# Side-chain swaps in a minibinder against intraflagellar transport protein 22

The target is intraflagellar transport protein 22 from *Amphibalanus amphitrite*, possibly a single domain of it.

Target sequence: MVKIKLLLVGPVQSGKTHLANFLADAFEFSGDEYWPTKGARILEFDVRDINVNNRKDKVDVELWDVSGDRQYEGCWPAIQHEANGVLFVYSASRVERDARELEALYTSFVQQQGLRDSQCLVIAHQQGADPGHAGKLPGSSFATIPQVDANLDANTNQIRSDFNGYVSQVAGMVSEAREKAERDIVGK

Starting binder: RVRIYYFASREALSKEYREKVEALLRENGVDPDAFFDYFPLLPVGGSLEKVLIFILIYLQAKKNQ

All structures and outcomes here are a model's predictions, plausible but untested by experiment.

## Step 1: V2L + F7W

The swaps V2L + F7W were predicted to be severely damaging. In the starting binder, V2 touched the target's A26 and L43, while F7, on the first strand, nestled among the target's G39, A40, I42, W64 and C75. The variant could not be placed reliably on the target. Tryptophan may have been too bulky for that pocket, though V2L could also have contributed. Neither swap was kept.

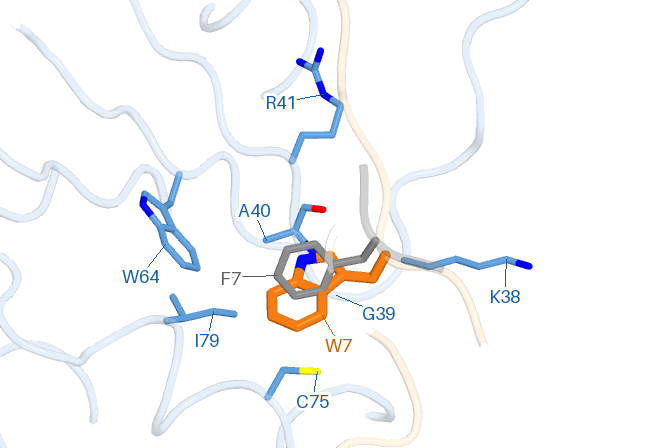
F7W overlaid on the earlier design's pose near the target's G39, A40, W64 and C75, with the old side chain gray, the new one orange and target residues blue. In every panel, a dashed line is a polar contact in that particular model; a bond that most other predictions lack is treated as absent in the text.

## Step 2: F7L + L41I

With F7L + L41I, the modelled interface deteriorated. Binder L7 made a backbone hydrogen bond to the target's A40 but fell short of I42, W64 and C75, suggesting that leucine underfilled the pocket. In a binder loop, I41 kept the target's Y72 and C75 but lost K38. The starting binder remained the best design so far.

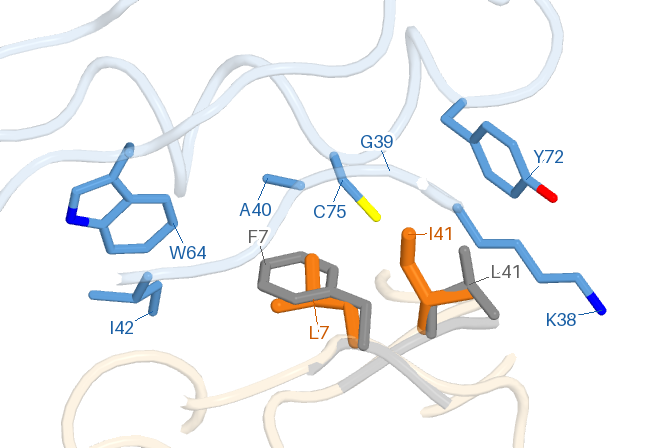
F7L + L41I with the target's K38, A40, I42, W64, Y72 and C75.

## Step 3: L41A + I57V

The calculation strongly favored L41A + I57V. Binder A41 retained only the target's Y72, but its neighbor P40 now rested against the target's Y72, G74 and C75. On the binder's third helix, V57 kept the target's A78 and H81 and added P77. Smaller side chains may have let loop and helix settle closer, although their separate effects are unknown. This became the best design so far.

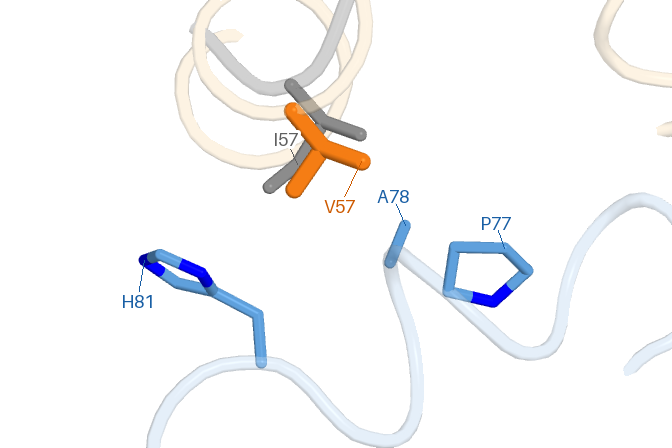
I57V beside the target's P77, A78 and H81.

## Step 4: F7P + F39L

F7P + F39L made the modelled interaction much weaker. Binder F7, which by now also reached the target's K38 and I79, gave way to a proline touching only the target's K38, A40 and R41. Proline lacks both the reach of phenylalanine and the backbone NH used in strand pairing. In the binder's loop, L39 held the target's C75 but lost A78. Both swaps were discarded.

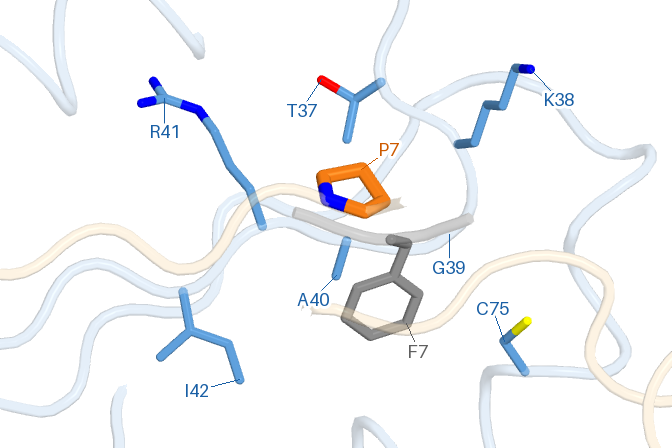
F7P with the target's K38, A40, R41, I42 and C75.

## Step 5: Y6R + F54W

The pair Y6R + F54W was predicted to be tolerated, with no real gain. Binder Y6 had hydrogen-bonded to the target's D32 and lain against R41. Arginine instead formed a salt bridge with the target's E28, perhaps offset by repulsion from R41. On the third helix, binder W54 lost the target's C75 but kept W64 and A78, so another large aromatic seemed acceptable there. The step 3 design stood.

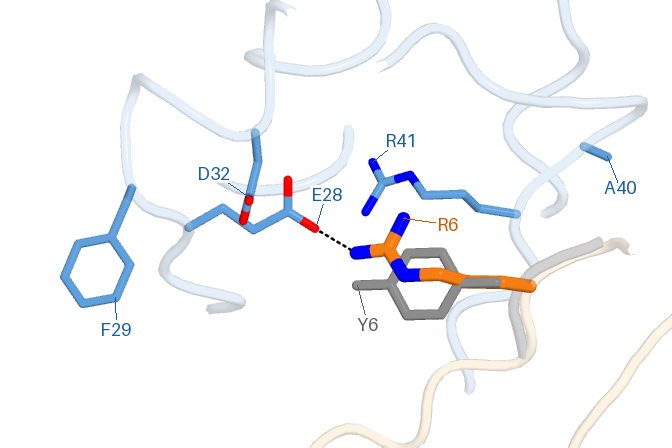
Y6R near the target's E28, D32 and R41.

## Step 6: F39Y + F54E

By the model, F39Y + F54E left the binder far less likely to bind. Both binder phenylalanines had covered the target's C75 and A78, with F54 also reaching W64. No trustworthy arrangement emerged for the variant. Burying a hydroxyl and especially a charge against this nonpolar patch would probably be costly, and the pair was dropped.

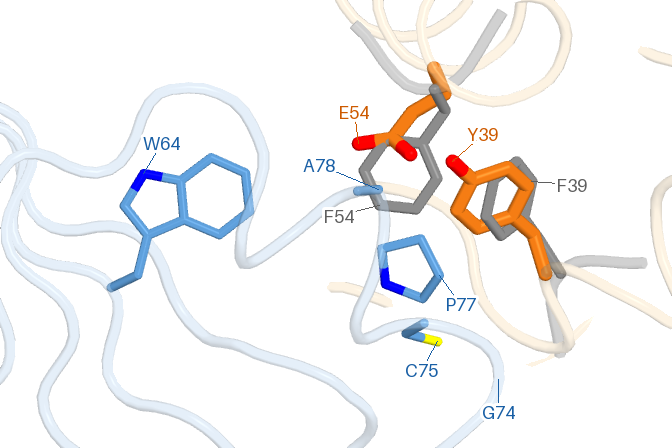
F39Y + F54E with the target's W64, G74, C75, P77 and A78.

## Step 7: R3Q + F39I

R3Q + F39I was disfavored by the calculation. On the binder's first strand, Q3 preserved the backbone hydrogen bond to the target's E44, but the neutral side chain could not maintain arginine's salt bridge to it. Binder I39 left the target's C75 and A78 and merely grazed G74. Either loss could explain the decline, and neither swap was retained.

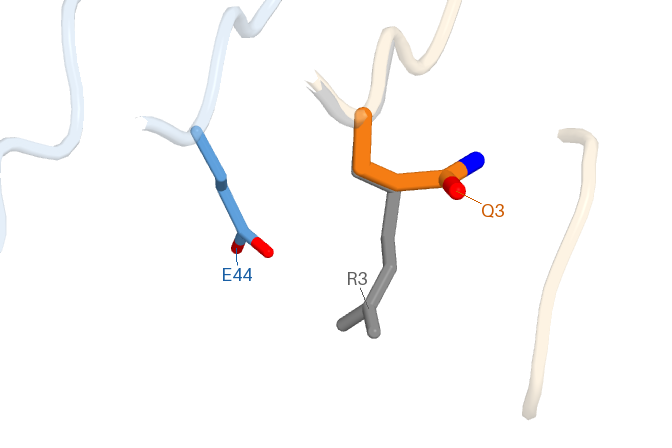
R3Q beside the target's E44.

## Step 8: I4F + F7Y

The modelled interface deteriorated sharply with I4F + F7Y. Binder I4 had touched the target's F29 and L43, whereas F4 met only L43. Binder Y7 made a backbone hydrogen bond to the target's A40 and kept C75 and I79, but lost K38, G39, I42 and W64. Its hydroxyl may have suited the largely nonpolar pocket poorly. The variant was set aside.

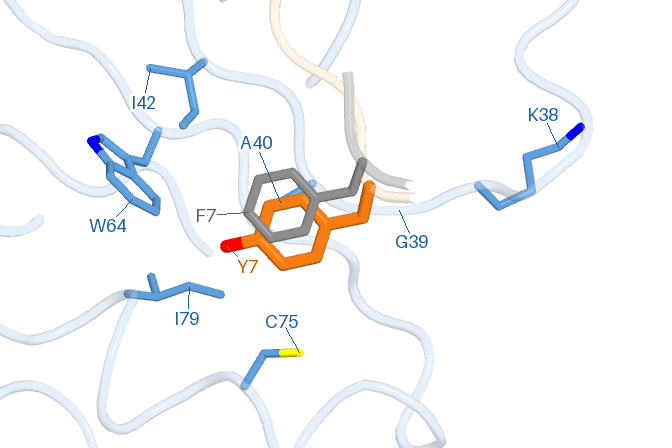
F7Y, from the I4F variant, among the target's G39, A40, I42, W64, C75 and I79.

## Step 9: I4Q + F7Y

I4Q + F7Y was likewise predicted to be very damaging. Binder Q4 kept the target's F29 and L43 and added a hydrogen bond to R41. This time binder Y7 held the target's I42 and W64 but lost K38, C75 and I79. Tyrosine reproduced only part of phenylalanine's fit in either variant, making it the likelier cause, though it was never tried alone. The best design so far was unchanged.

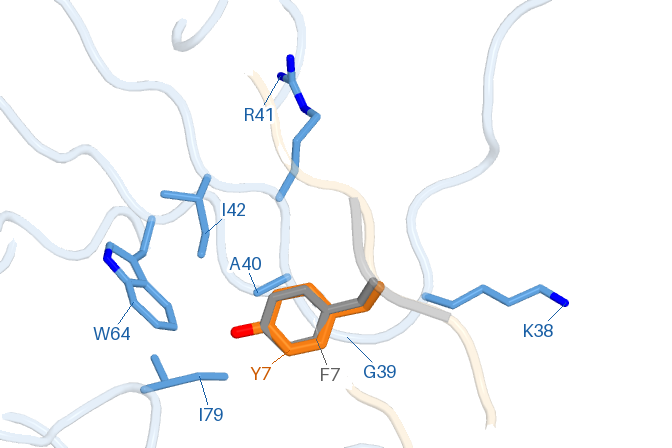
F7Y, from the I4Q variant, with the target's G39, A40, I42, W64 and I79.

## Step 10: F54M + Q60D

After F54M + Q60D, the modelled interaction got weaker. Binder M54 kept the target's A78 but lost W64 and C75, suggesting that a flexible chain covered this surface less well than a ring. Farther along the helix, binder Q60 had brushed the target's H81, while D60 made no lasting contact. The swaps were not adopted.

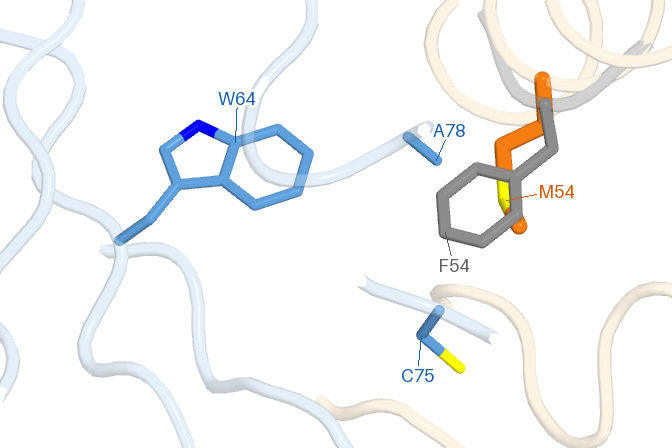
F54M near the target's W64, C75 and A78.

## Step 11: F39Q + K50L

The calculation heavily disfavored F39Q + K50L. Binder K50, on the third helix, had lain against the target's I42 and formed salt bridges with E44 and E62. Leucine lost the bridges and hardly reached I42, which probably outweighed any relief of repulsion from the target's K3. Binder Q39 put a polar group against the target's C75 and lost A78. Neither swap was carried forward.

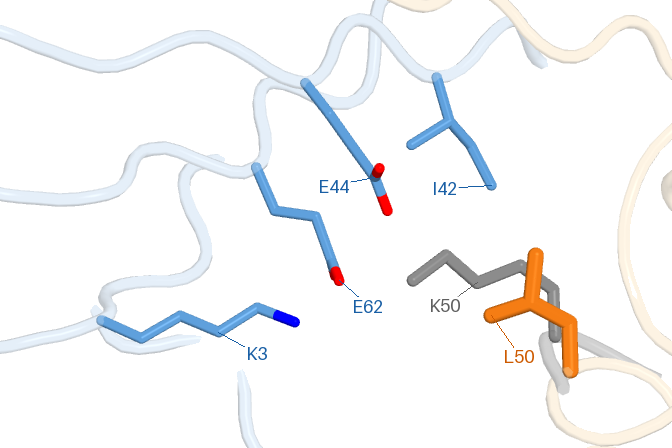
K50L with the target's K3, I42, E44 and E62.

## Step 12: S9P + Y38I

S9P + Y38I was predicted to be advantageous. In a binder loop, P9 lightly touched the target's K38, where serine had made no lasting contact. On the second helix, binder I38 skimmed the target's G74, as tyrosine had. Binder F7 gained a backbone hydrogen bond to the target's A40, and binder F39 lost the target's A78. That bond had also appeared in disfavored variants, so the contacts do not readily explain the gain. Proline may have stiffened the loop. This became the best design so far.

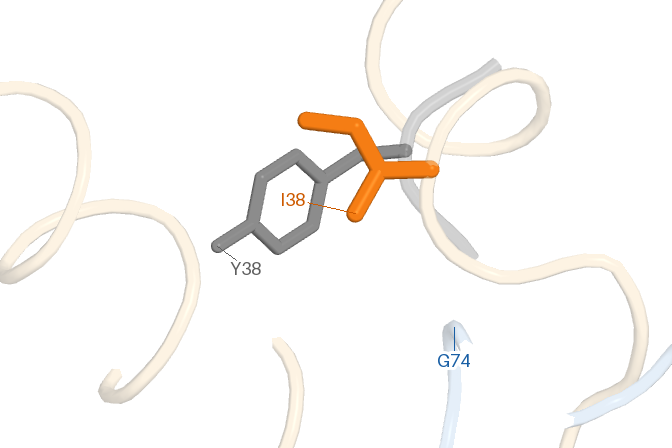
Y38I beside the target's G74.

## Step 13: L42V + V44A

The model tolerated L42V + V44A, with essentially no change. Both positions lay on the binder's second strand and had no persistent contact with the target before or after. The step 12 design was retained.

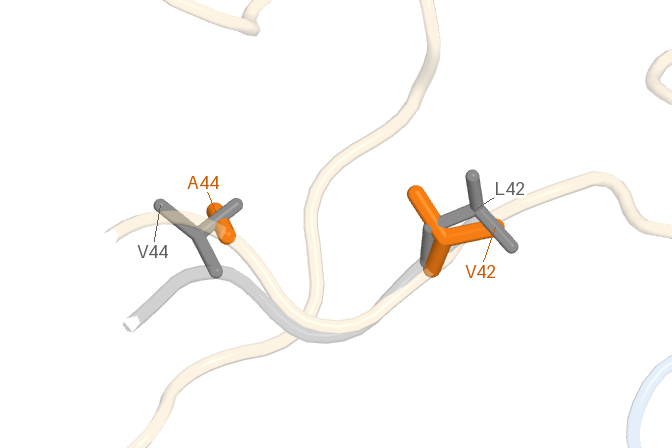
L42V + V44A, with no target residue near enough to draw.

## Step 14: D37K + L56Y

D37K + L56Y left the modelled interaction about as strong as before. Binder position 37, on the second helix, stayed clear of the target with either charge. On the third helix, binder Y56 met the target's H81 more fully than leucine had, while binder F7 lost the target's C75. With no net benefit, the pair was not kept.

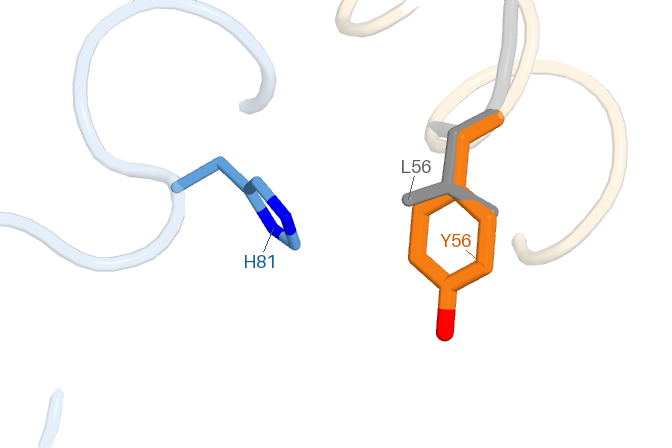
L56Y beside the target's H81.

## Step 15: F7K + F54I

With F7K + F54I, the binder was much less likely to bind, by the model. Binder F7 had filled its pocket and F54 had covered the target's C75 and A78, but the variant found no dependable placement. A charge in the pocket and a smaller side chain on the helix plausibly undermined both anchors. The swaps were rejected.

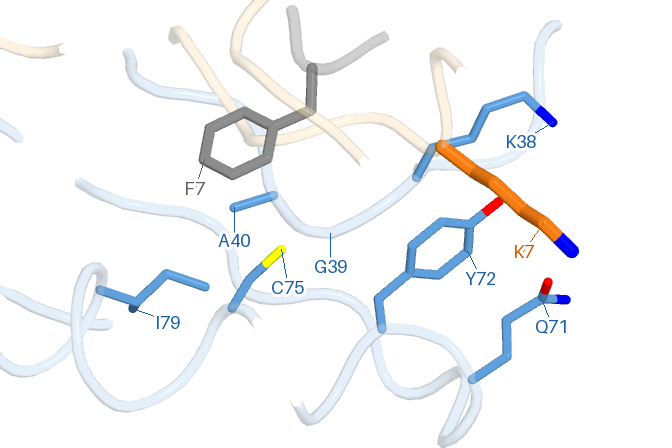
F7K overlaid on the earlier design's pose, with the target's K38, G39, A40, C75 and I79.

## The final design

The best design overall came from step 12 and carried S9P + Y38I + L41A + I57V. The calculation strongly favored it over the starting binder and gave a confident interface.

Final binder: RVRIYYFAPREALSKEYREKVEALLRENGVDPDAFFDIFPALPVGGSLEKVLIFILVYLQAKKNQ

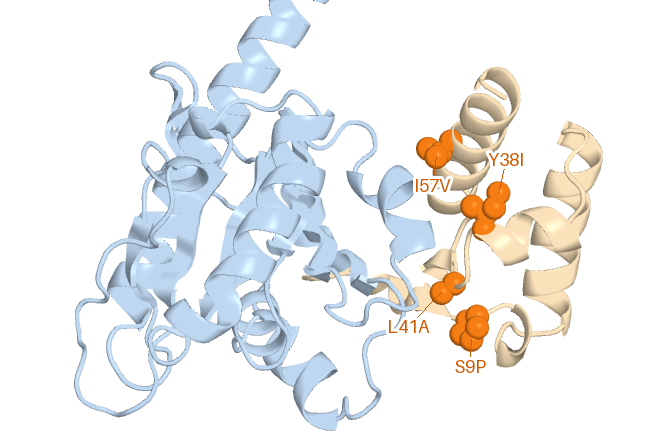
The final complex, with the target pale blue, the binder pale orange and side chains that differ from the start as orange spheres.

## What this target wants from a binder

Because swaps came in pairs, preferences at single positions are inferences. The predictions favor a binder strand that pairs with the target's A40, I42 and E44 through binder F7, Y5 and R3, with I4 against the target's F29 and L43. Phenylalanine at position 7 appears central, filling the pocket lined by the target's I42, W64, C75 and I79. Every variant that replaced it was disfavored, whether the substitute was larger, smaller, polar or charged.

On the target's surface from G74 to A78, the predictions favor phenylalanine at binder position 39 and a large aromatic at 54, where tryptophan was tolerated. They also favor positive charges at binder positions 3 and 50, facing the target's E44 and, for K50, E62.

Nearby, the smaller binder residues A41 and V57 were favored together, with P40 against the target's Y72, G74 and C75. Binder P9 and I38 were also favored as a pair, while the swaps at 37, 42, 44 and 56 made little difference. The predictions argue against shrinking the aromatic anchors, putting polar groups on the nonpolar patch, or giving up the salt bridges.